Researcher: The target is the CRISPR-associated endoribonuclease Cas2, from an unclassified Colwellia.

Target sequence: MPQSYLICYDIRNPKRLQKVHKVIIHYGVLLQFSVYYGLMEQHTLKEMVDKLITIINDKEDDIRIYPIHGSTLENWPKEGFSGNDKFLLLN

Starting minibinder: SRIRRLASFIYFPFRKFFREFKEMREKNEEAYRRFERGEISAKEFIELQRKFLEEARKINAENGGKKKQEILINILQELLDDLEELAENQ

Folding the sequences together gives this model.
């Protein structure tokens, strides 16, 4: 079952920023500068994350992914998706 | 903590939204910093975030009501409502 995500990033290097942008546009819609909305199955999210991890600098860059759904937080535990931005950055 | 994590997911998009609005950018940074340091409560932080949300709606309306901005604002409203519920159940 696909899930909605809010994706927000701060990439400190213009070359890496362009590469991140080129990956993310296949997974979502740009809402504003460095803020995306994506509707993805869990395996598709992992595919995107795996690609982003190869691009970012884990010391300088910040990517945050938050699951969005019309239910309360108890119906979608953030820990189940490794909602810690540091975890996603450290691969 | 779940409250701190959700607060960061609200703060970060607001930071991006207000990047060209110096006064609102600075207020958002200060509110988040004070919350992170424990200088204001979750309830106080939420009240400030509600004001930022209202300002974002006003700015977007004055700038033509762009649809992608409306979607982002509505998402942030939902996250803020979730944060309020989480803070009330602690």
């Amino acid at each position: 079952m696909p899930q909605s995500y809010l994706i927000c990033y701060d990439i400190r290097n213009p070359k890496r920023l362009q590469k991140v942008h080129k990956v993310i546009i296949h997974y979502g819609v740009l809402l504003q500068f460095s803020v995306y909305y994506g509707l993805m199955e869990q395996h598709t999210l992992k595919e995107m994350v795996d690609k982003l991890i190869t691009i970012i600098n884990d010391k300088e860059d910040d990517i945050r992914i938050y699951p969005i759904h019309g239910s309360t937080l108890e119906n979608w535990p953030k820990e189940g998706f490794s909602g810690n931005d540091k975890f996603l950055l450290l691969n | 903590s779940r409250i701190r994590r959700l607060a960061s997911f609200i703060y970060f998009p607001f930071r991006k939204f207000f990047r060209e609005f110096k006064e609102m950018r600075e207020k958002n940074e200060e509110a988040y910093r004070r919350f992170e340091r424990g200088e204001i409560s979750a309830k106080e932080f939420i009240e400030l975030q509600r004001k930022f949300l209202e300002e974002a709606r006003k700015i977007n309306a004055e700038n033509g009501g762009k649809k992608k901005q409306e979607i982002l604002i509505n998402i942030l409203q939902e996250l803020l409502d979730d944060l309020e519920e989480l803070a009330e159940n602690q």

Modeller: The complexes are modelled and the binding outcomes predicted from them, so nothing here is measured.

Researcher: The first trial is K68G, in the binder's fourth helix. What happens?

Modeller: It is predicted to be tolerated, with no real gain, so the starting design remains the current lead. The lysine lies against target L31 and hydrogen-bonds to the backbone of target L30. Glycine only grazes L31, which suggests those contacts are dispensable.

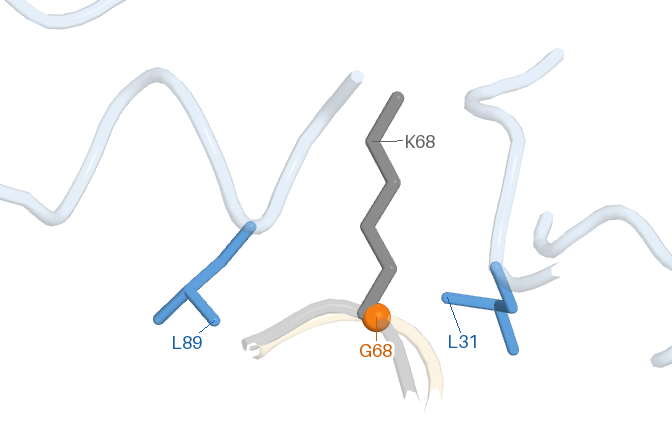
K68G near target L31 and L89, with the old side chain in gray, the new in orange and target residues in blue. Each close-up shows one of several predicted models, with close polar atoms joined by dashes; the discussion ignores those that don't recur across predictions.

Researcher: What about L6I with P13S, in the first helix?

Modeller: The pair is predicted to be damaging. Binder L6 rests on target Y66, and binder P13 makes a backbone hydrogen bond to target Q32. The variant has no reliable placement on the target, and either change could be responsible.

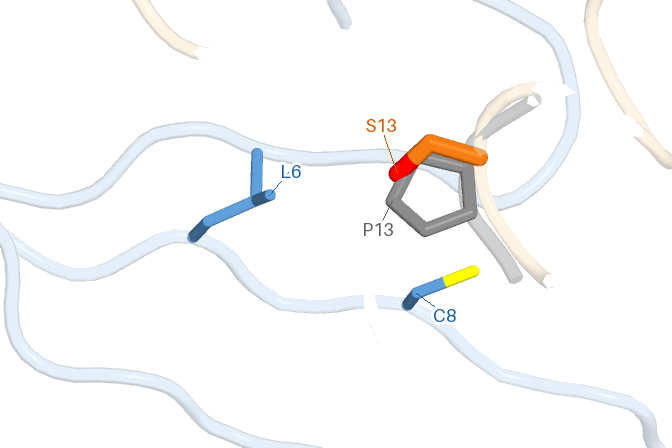
P13S placed on the lead's pose, near target L6 and C8.

Researcher: And F9H, I75E, L79I and E85A together?

Modeller: These are predicted to be damaging, leaving the pose uncertain. In the current lead, F9 covers target R64 and Y66, I75 meets target L6 and I68, and L79 touches target Y66, while E85 has no lasting contact. Putting polar groups into this largely hydrophobic packing may be the cost.

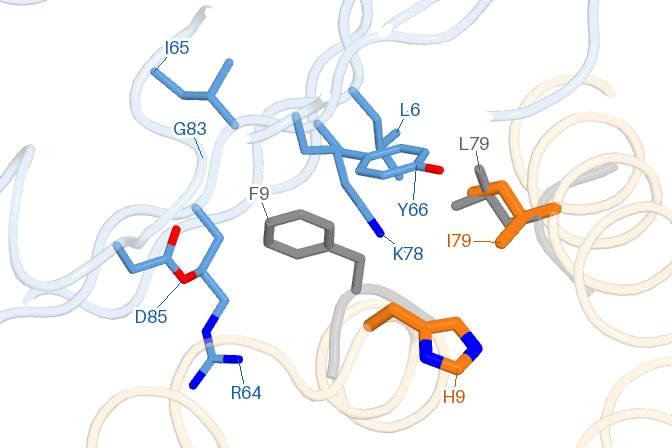
F9H and L79I placed on the lead's pose, near target L6, R64, I65 and Y66.

Researcher: How does K68F fare?

Modeller: Phenylalanine is predicted to be damaging, and no dependable pose emerges. Since glycine is tolerated, losing the lysine's contacts is an unlikely explanation. A rigid ring may fit poorly beside target L31, where lysine can bend away.

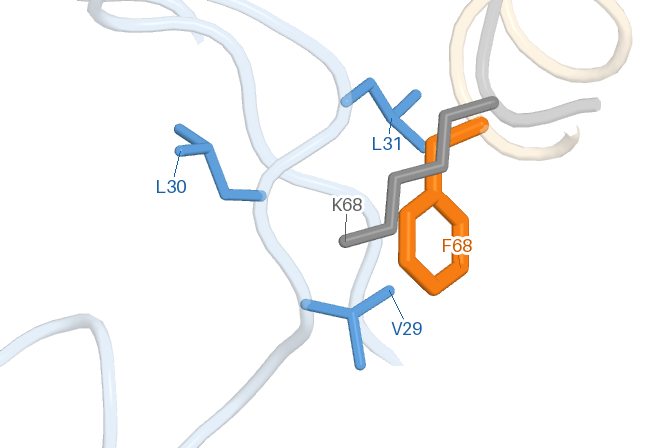
K68F beside target V29, L30 and L31.

Researcher: Next is D82E, toward the end of the fourth helix.

Modeller: It is predicted to be tolerated. Aspartate only brushes target Y66, whereas the longer glutamate hydrogen-bonds to target Y66 and H69. Those bonds bring no clear benefit, so the change is not kept.

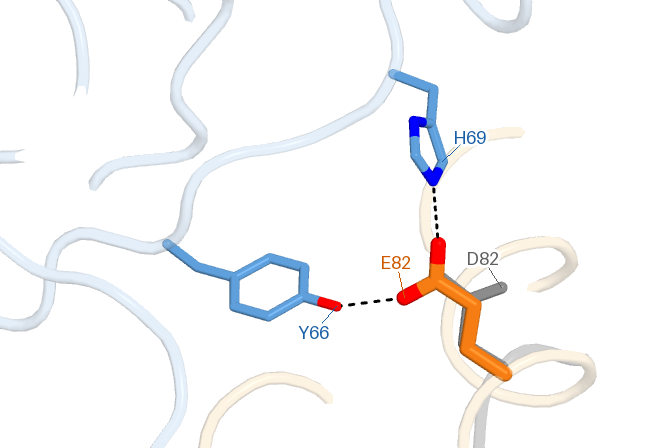
D82E with target Y66 and H69.

Researcher: What do R15L and L79A do?

Modeller: Together they are predicted to be damaging, with no trustworthy pose. Binder R15 forms a salt bridge with target D10, despite the like charge of target R12 nearby. Leucine cannot make that bridge, and alanine offers target Y66 less surface than L79 does. Either loss could matter.

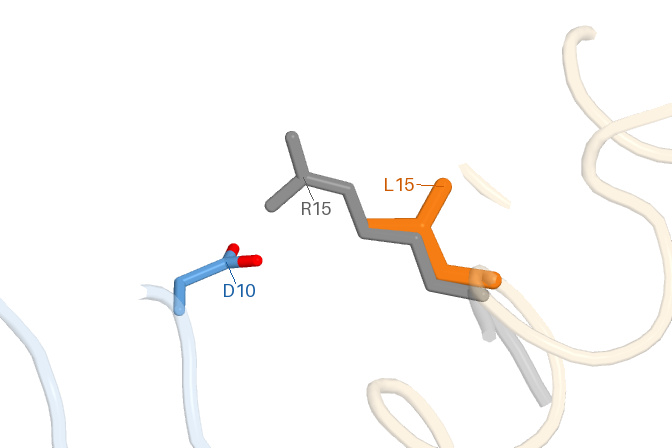
R15L placed on the lead's pose, near target D10.

Researcher: And N74D, in the fourth helix?

Modeller: It is predicted to be neutral and is set aside. The asparagine has no steady partner, while aspartate lies against target T72. Meanwhile binder F12 loses its packing on target C8 and Y9, and binder K16 slips off target V35.

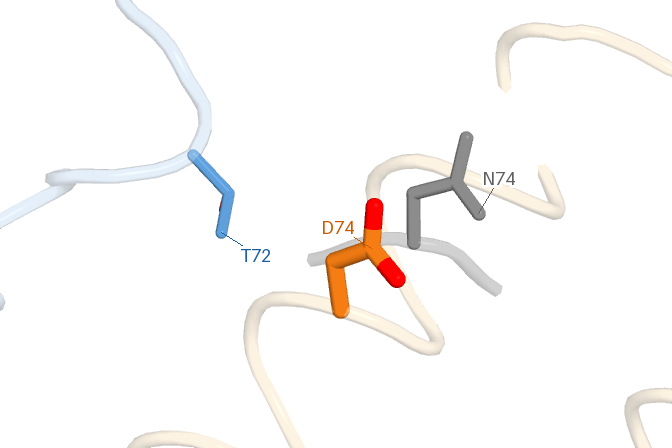
N74D beside target T72.

Researcher: What about R2Q, F12E, K16N and F17N?

Modeller: The set is predicted to be damaging, and its placement is unresolved. Binder R2 has no steady contact, but F12 spans target C8, Y9, D10 and R64, and F17 meets target Q32. Binder K16 forms a salt bridge with target D10, bonds to the Y9 backbone and packs against S34 and V35. Losing both aromatic rings and the positive charge plausibly undoes the first helix's grip.

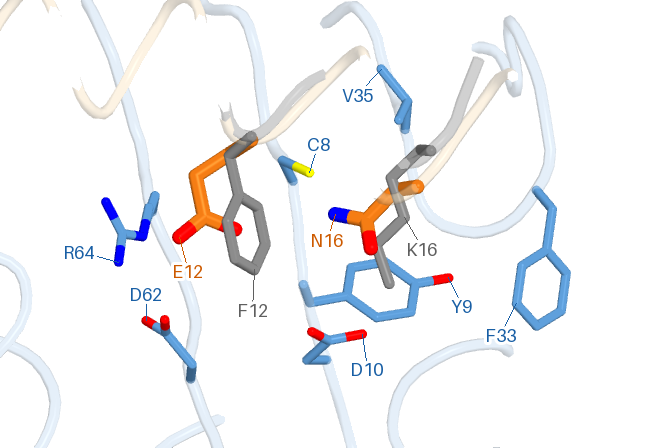
K16N and F12E placed on the lead's pose, near target C8, Y9, D10, V35 and R64.

Researcher: Then come F35Y, K68G, Q69R and I75A.

Modeller: This combination is predicted to be strongly advantageous and becomes the current lead. Binder position 35, in the second helix, stays off the target, while G68 and R69 only skim it. A75 keeps the isoleucine's contacts with target L6 and I68.

The pose shifts, giving binder F9 a backbone hydrogen bond to target Y66, and binder K16 bonds to target Q32 and S34. Binder P13 and F17 lose their hold on Q32. The smaller alanine may let the helices settle differently, though no single change can be credited.

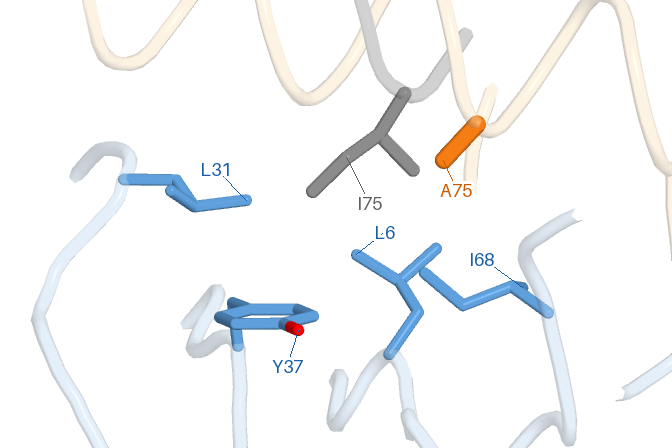
I75A among target L6, L31, Y37 and I68.

Researcher: From there, what do R2L, F9K, R19V and L79V give?

Modeller: They are predicted to be severely damaging, without a credible pose. Binder R2 has no regular partner, but F9 packs against target R64, Y66 and F87, the loop residue R19 against target F33, and L79 against target Y66. Lysine would replace a ring with a positive charge beside R64, and both valines have less reach. Any of these could contribute.

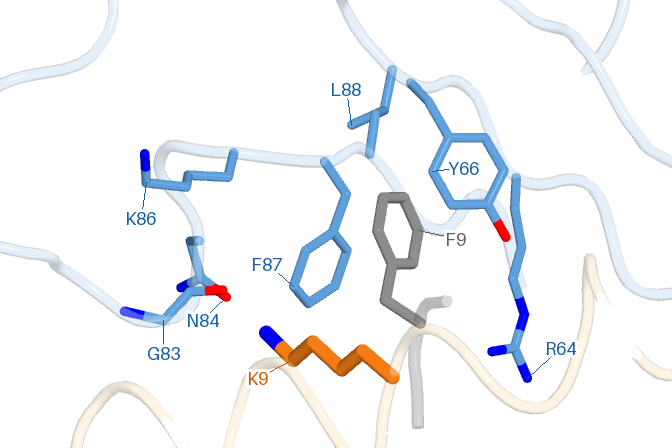
F9K placed on the lead's pose, near target R64, Y66 and F87.

Researcher: And I71L, E78L, L79E and D82T, all along the fourth helix?

Modeller: These too are predicted to be very damaging, with no settled pose. Binder I71 contacts target L31, L79 target Y66, and D82 target L73. Binder E78 lies against target I68 and H69 and bonds to the H69 backbone. A leucine side chain cannot make that bond, and a charge at 79 probably suits the packing against Y66 poorly.

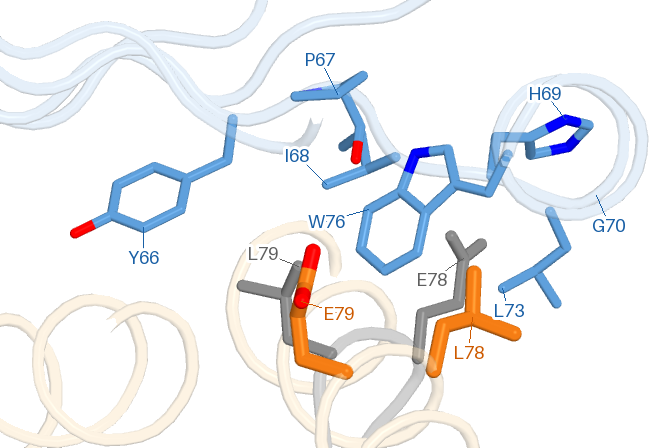
L79E and E78L placed on the lead's pose, near target Y66, I68 and H69.

Researcher: What does N74D do on this background?

Modeller: Here it is predicted to be advantageous, and it joins the current lead. Neither side chain steadily touches the target, so direct contacts don't explain the gain. Elsewhere, binder F9 adds a backbone hydrogen bond to target R64, and binder E20 meets target Q32. A change that is neutral in one design can evidently help another.

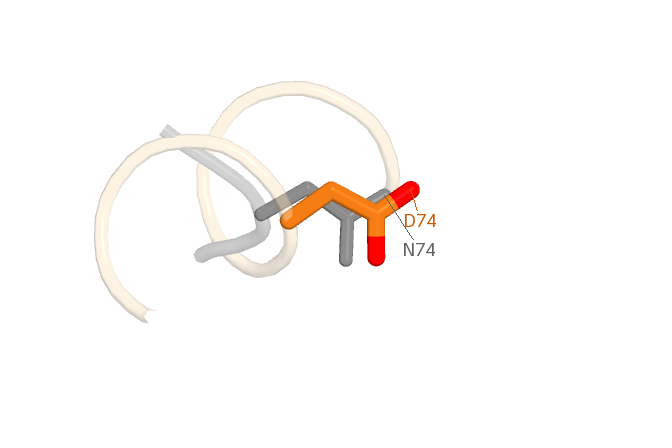
Close-up of N74D, with no target residue near enough to be drawn.

Researcher: How about P13V with D82E?

Modeller: The pair is predicted to be advantageous and is carried forward. Proline touches target L6, C8 and Y66, while valine touches only C8. Binder position 82 trades packing on target W76 for a hydrogen bond to target Y66.

As the pose shifts, binder S8 bonds to target R64 and binder L6 meets target Y66, while binder F9 loses its backbone bonds. Valine restores the backbone NH that proline lacks, which may steady the first helix, but the two contributions cannot be separated.

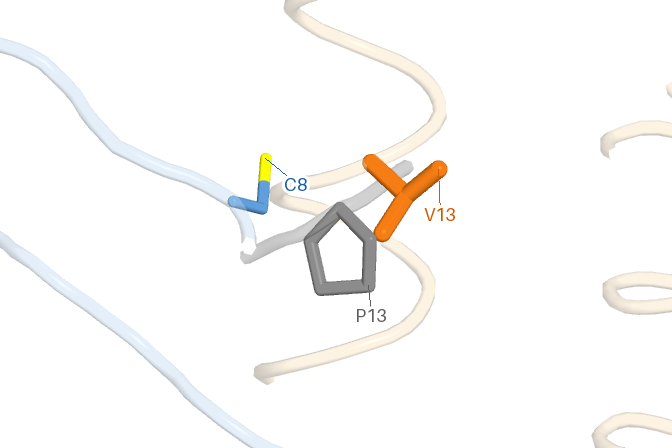
P13V beside target C8.

Researcher: Next, K66P and E78Y?

Modeller: They are predicted to be highly damaging. Tyrosine packs against target I68 and L73 but gives up the glutamate's bond to the target H69 backbone. Binder position 66, in a loop, goes from no steady contact to grazing target L31. Either the lost bond or a loop stiffened by proline could be the cause.

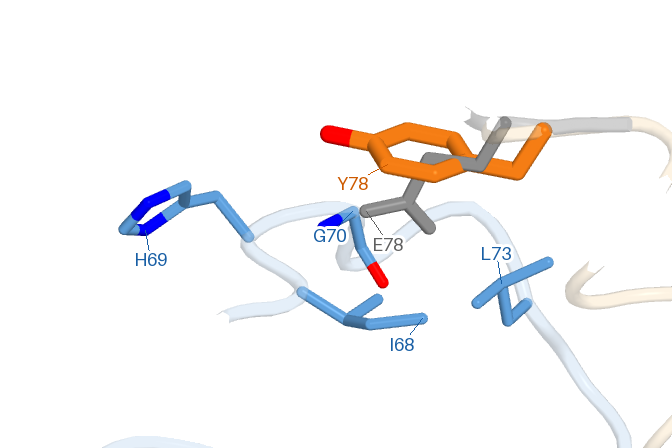
E78Y among target I68, H69, G70 and L73.

Researcher: What about F12E and R19Y?

Modeller: That pairing is predicted to be damaging. Glutamate gains a salt bridge with target R64 but loses the ring's contacts with target C8, Y9, D10 and D62. Tyrosine also fails to keep the arginine's contact with target F33. The new bridge apparently cannot make up for the lost packing.

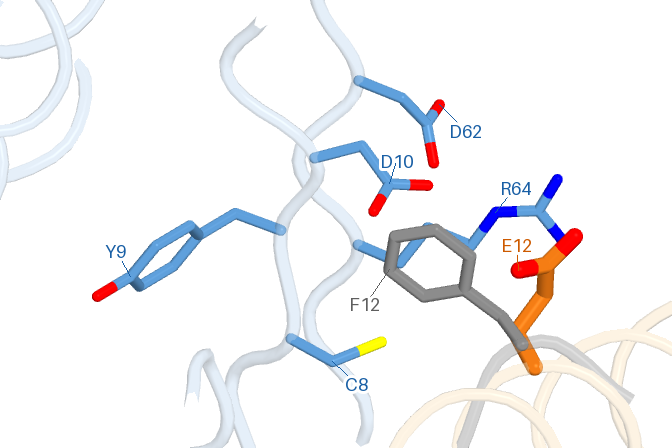
F12E with target C8, Y9, D10, D62 and R64.

Researcher: And F9L, L72F, D74E and E82D?

Modeller: Although chemically conservative, they are predicted to be severely damaging. Binder L9 keeps target R64 and Y66 but loses target L6 and I65. Binder F72 keeps target L31, Q32 and V35 but also loses target L6. Position 74 still grazes target T72, and position 82 still bonds to target Y66. The pose moves, suggesting that side-chain shape matters around target L6.

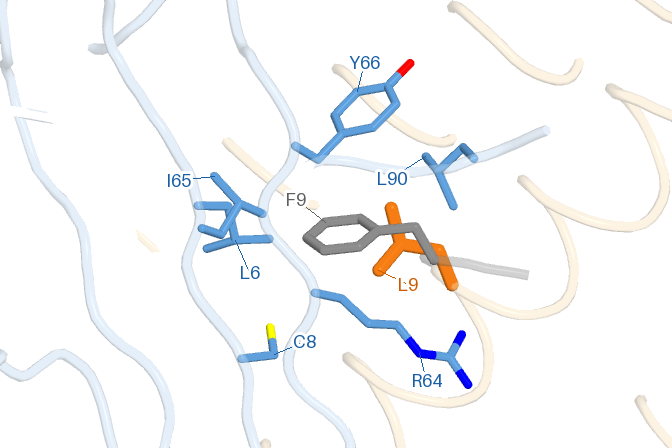
F9L among target L6, C8, R64, I65 and Y66.

Researcher: What comes of F12E, G68Y, I71L and E78L?

Modeller: The group is predicted to be very damaging, and no convincing pose is found. It removes the broad packing of binder F12 and the bond from binder E78 to target H69. It also reshapes I71, which contacts target L31, L73 and W76. Tyrosine at 68 may crowd target L31, as suspected for phenylalanine.

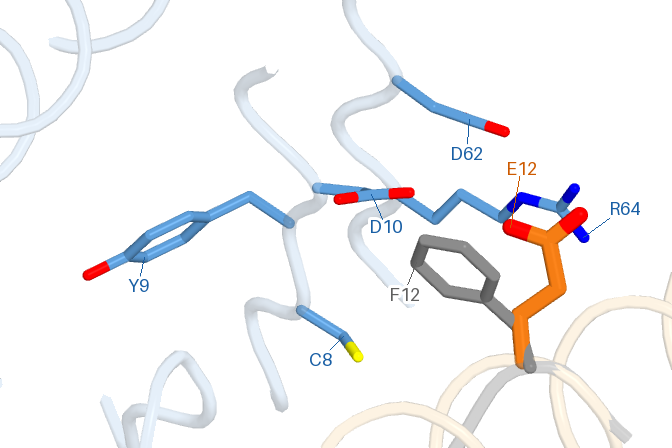
F12E placed on the lead's pose, near target C8, Y9, D10, D62 and R64.

Researcher: How do F17Y and E82D compare?

Modeller: They are predicted to be damaging. Tyrosine packs against target Q32, which phenylalanine only brushes, but the shorter aspartate loses the bond to target Y66 and just grazes target H69. Reach may matter here, although aspartate keeps that bond in another variant and the tyrosine could share the blame.

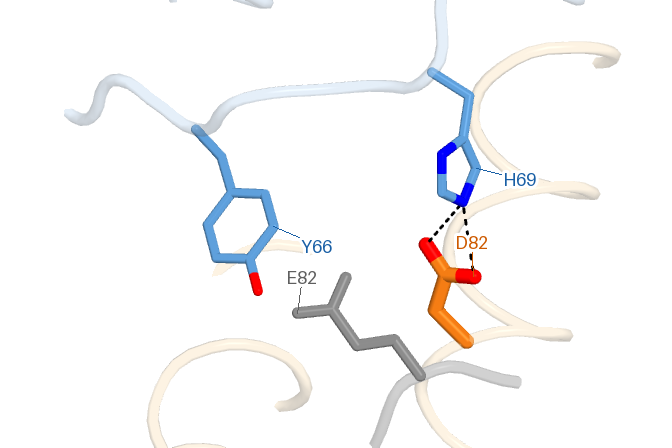
E82D near target Y66 and H69.

Researcher: And V13P with E70K?

Modeller: This is predicted to be strongly damaging. Proline contacts target Y66 in place of target C8, and binder K16 also loses C8. Binder position 70 has no steady contact either way. The result fits a preference for valine at 13, but the charge reversal may contribute too.

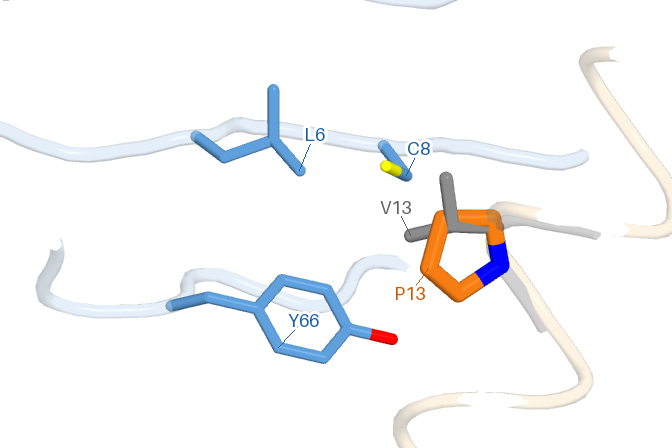
V13P near target L6, C8 and Y66.

Researcher: Which design comes out best overall?

Modeller: The one carrying P13V, F35Y, K68G, Q69R, N74D, I75A and D82E. It has a confidently modelled interface and is predicted to bind far better than the start.

Final sequence: SRIRRLASFIYFVFRKFFREFKEMREKNEEAYRRYERGEISAKEFIELQRKFLEEARKINAENGGKKGREILIDALQELLDELEELAENQ

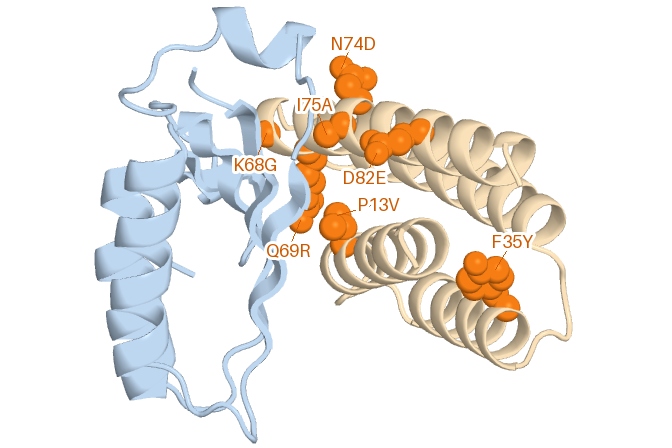
The final complex, with the target in pale blue, the binder in pale orange and the changed side chains as orange spheres.

Researcher: What does this target want from a binder?

Modeller: The predictions favor two helices that combine hydrophobic packing with well-placed polar groups. On the binder's first helix, they favor phenylalanines at 9 and 12 over the target strands bearing C8, R64 and Y66, with valine at 13. Positive side chains at 15 and 16 pair with target D10, and binder S8 bonds to target R64.

On the fourth helix, binder I71, L72 and L79 cover target L6, L31, V35, Y66 and I68. Small residues suit positions 68 and 75, aspartate suits 74, and glutamates at 78 and 82 reach target H69 and Y66.

The predictions disfavor an aromatic ring at 68, charges at 9, 12, 75 or 79, and losing the glutamate at 78. Most of these preferences come from combined changes, so they are less certain for any one position.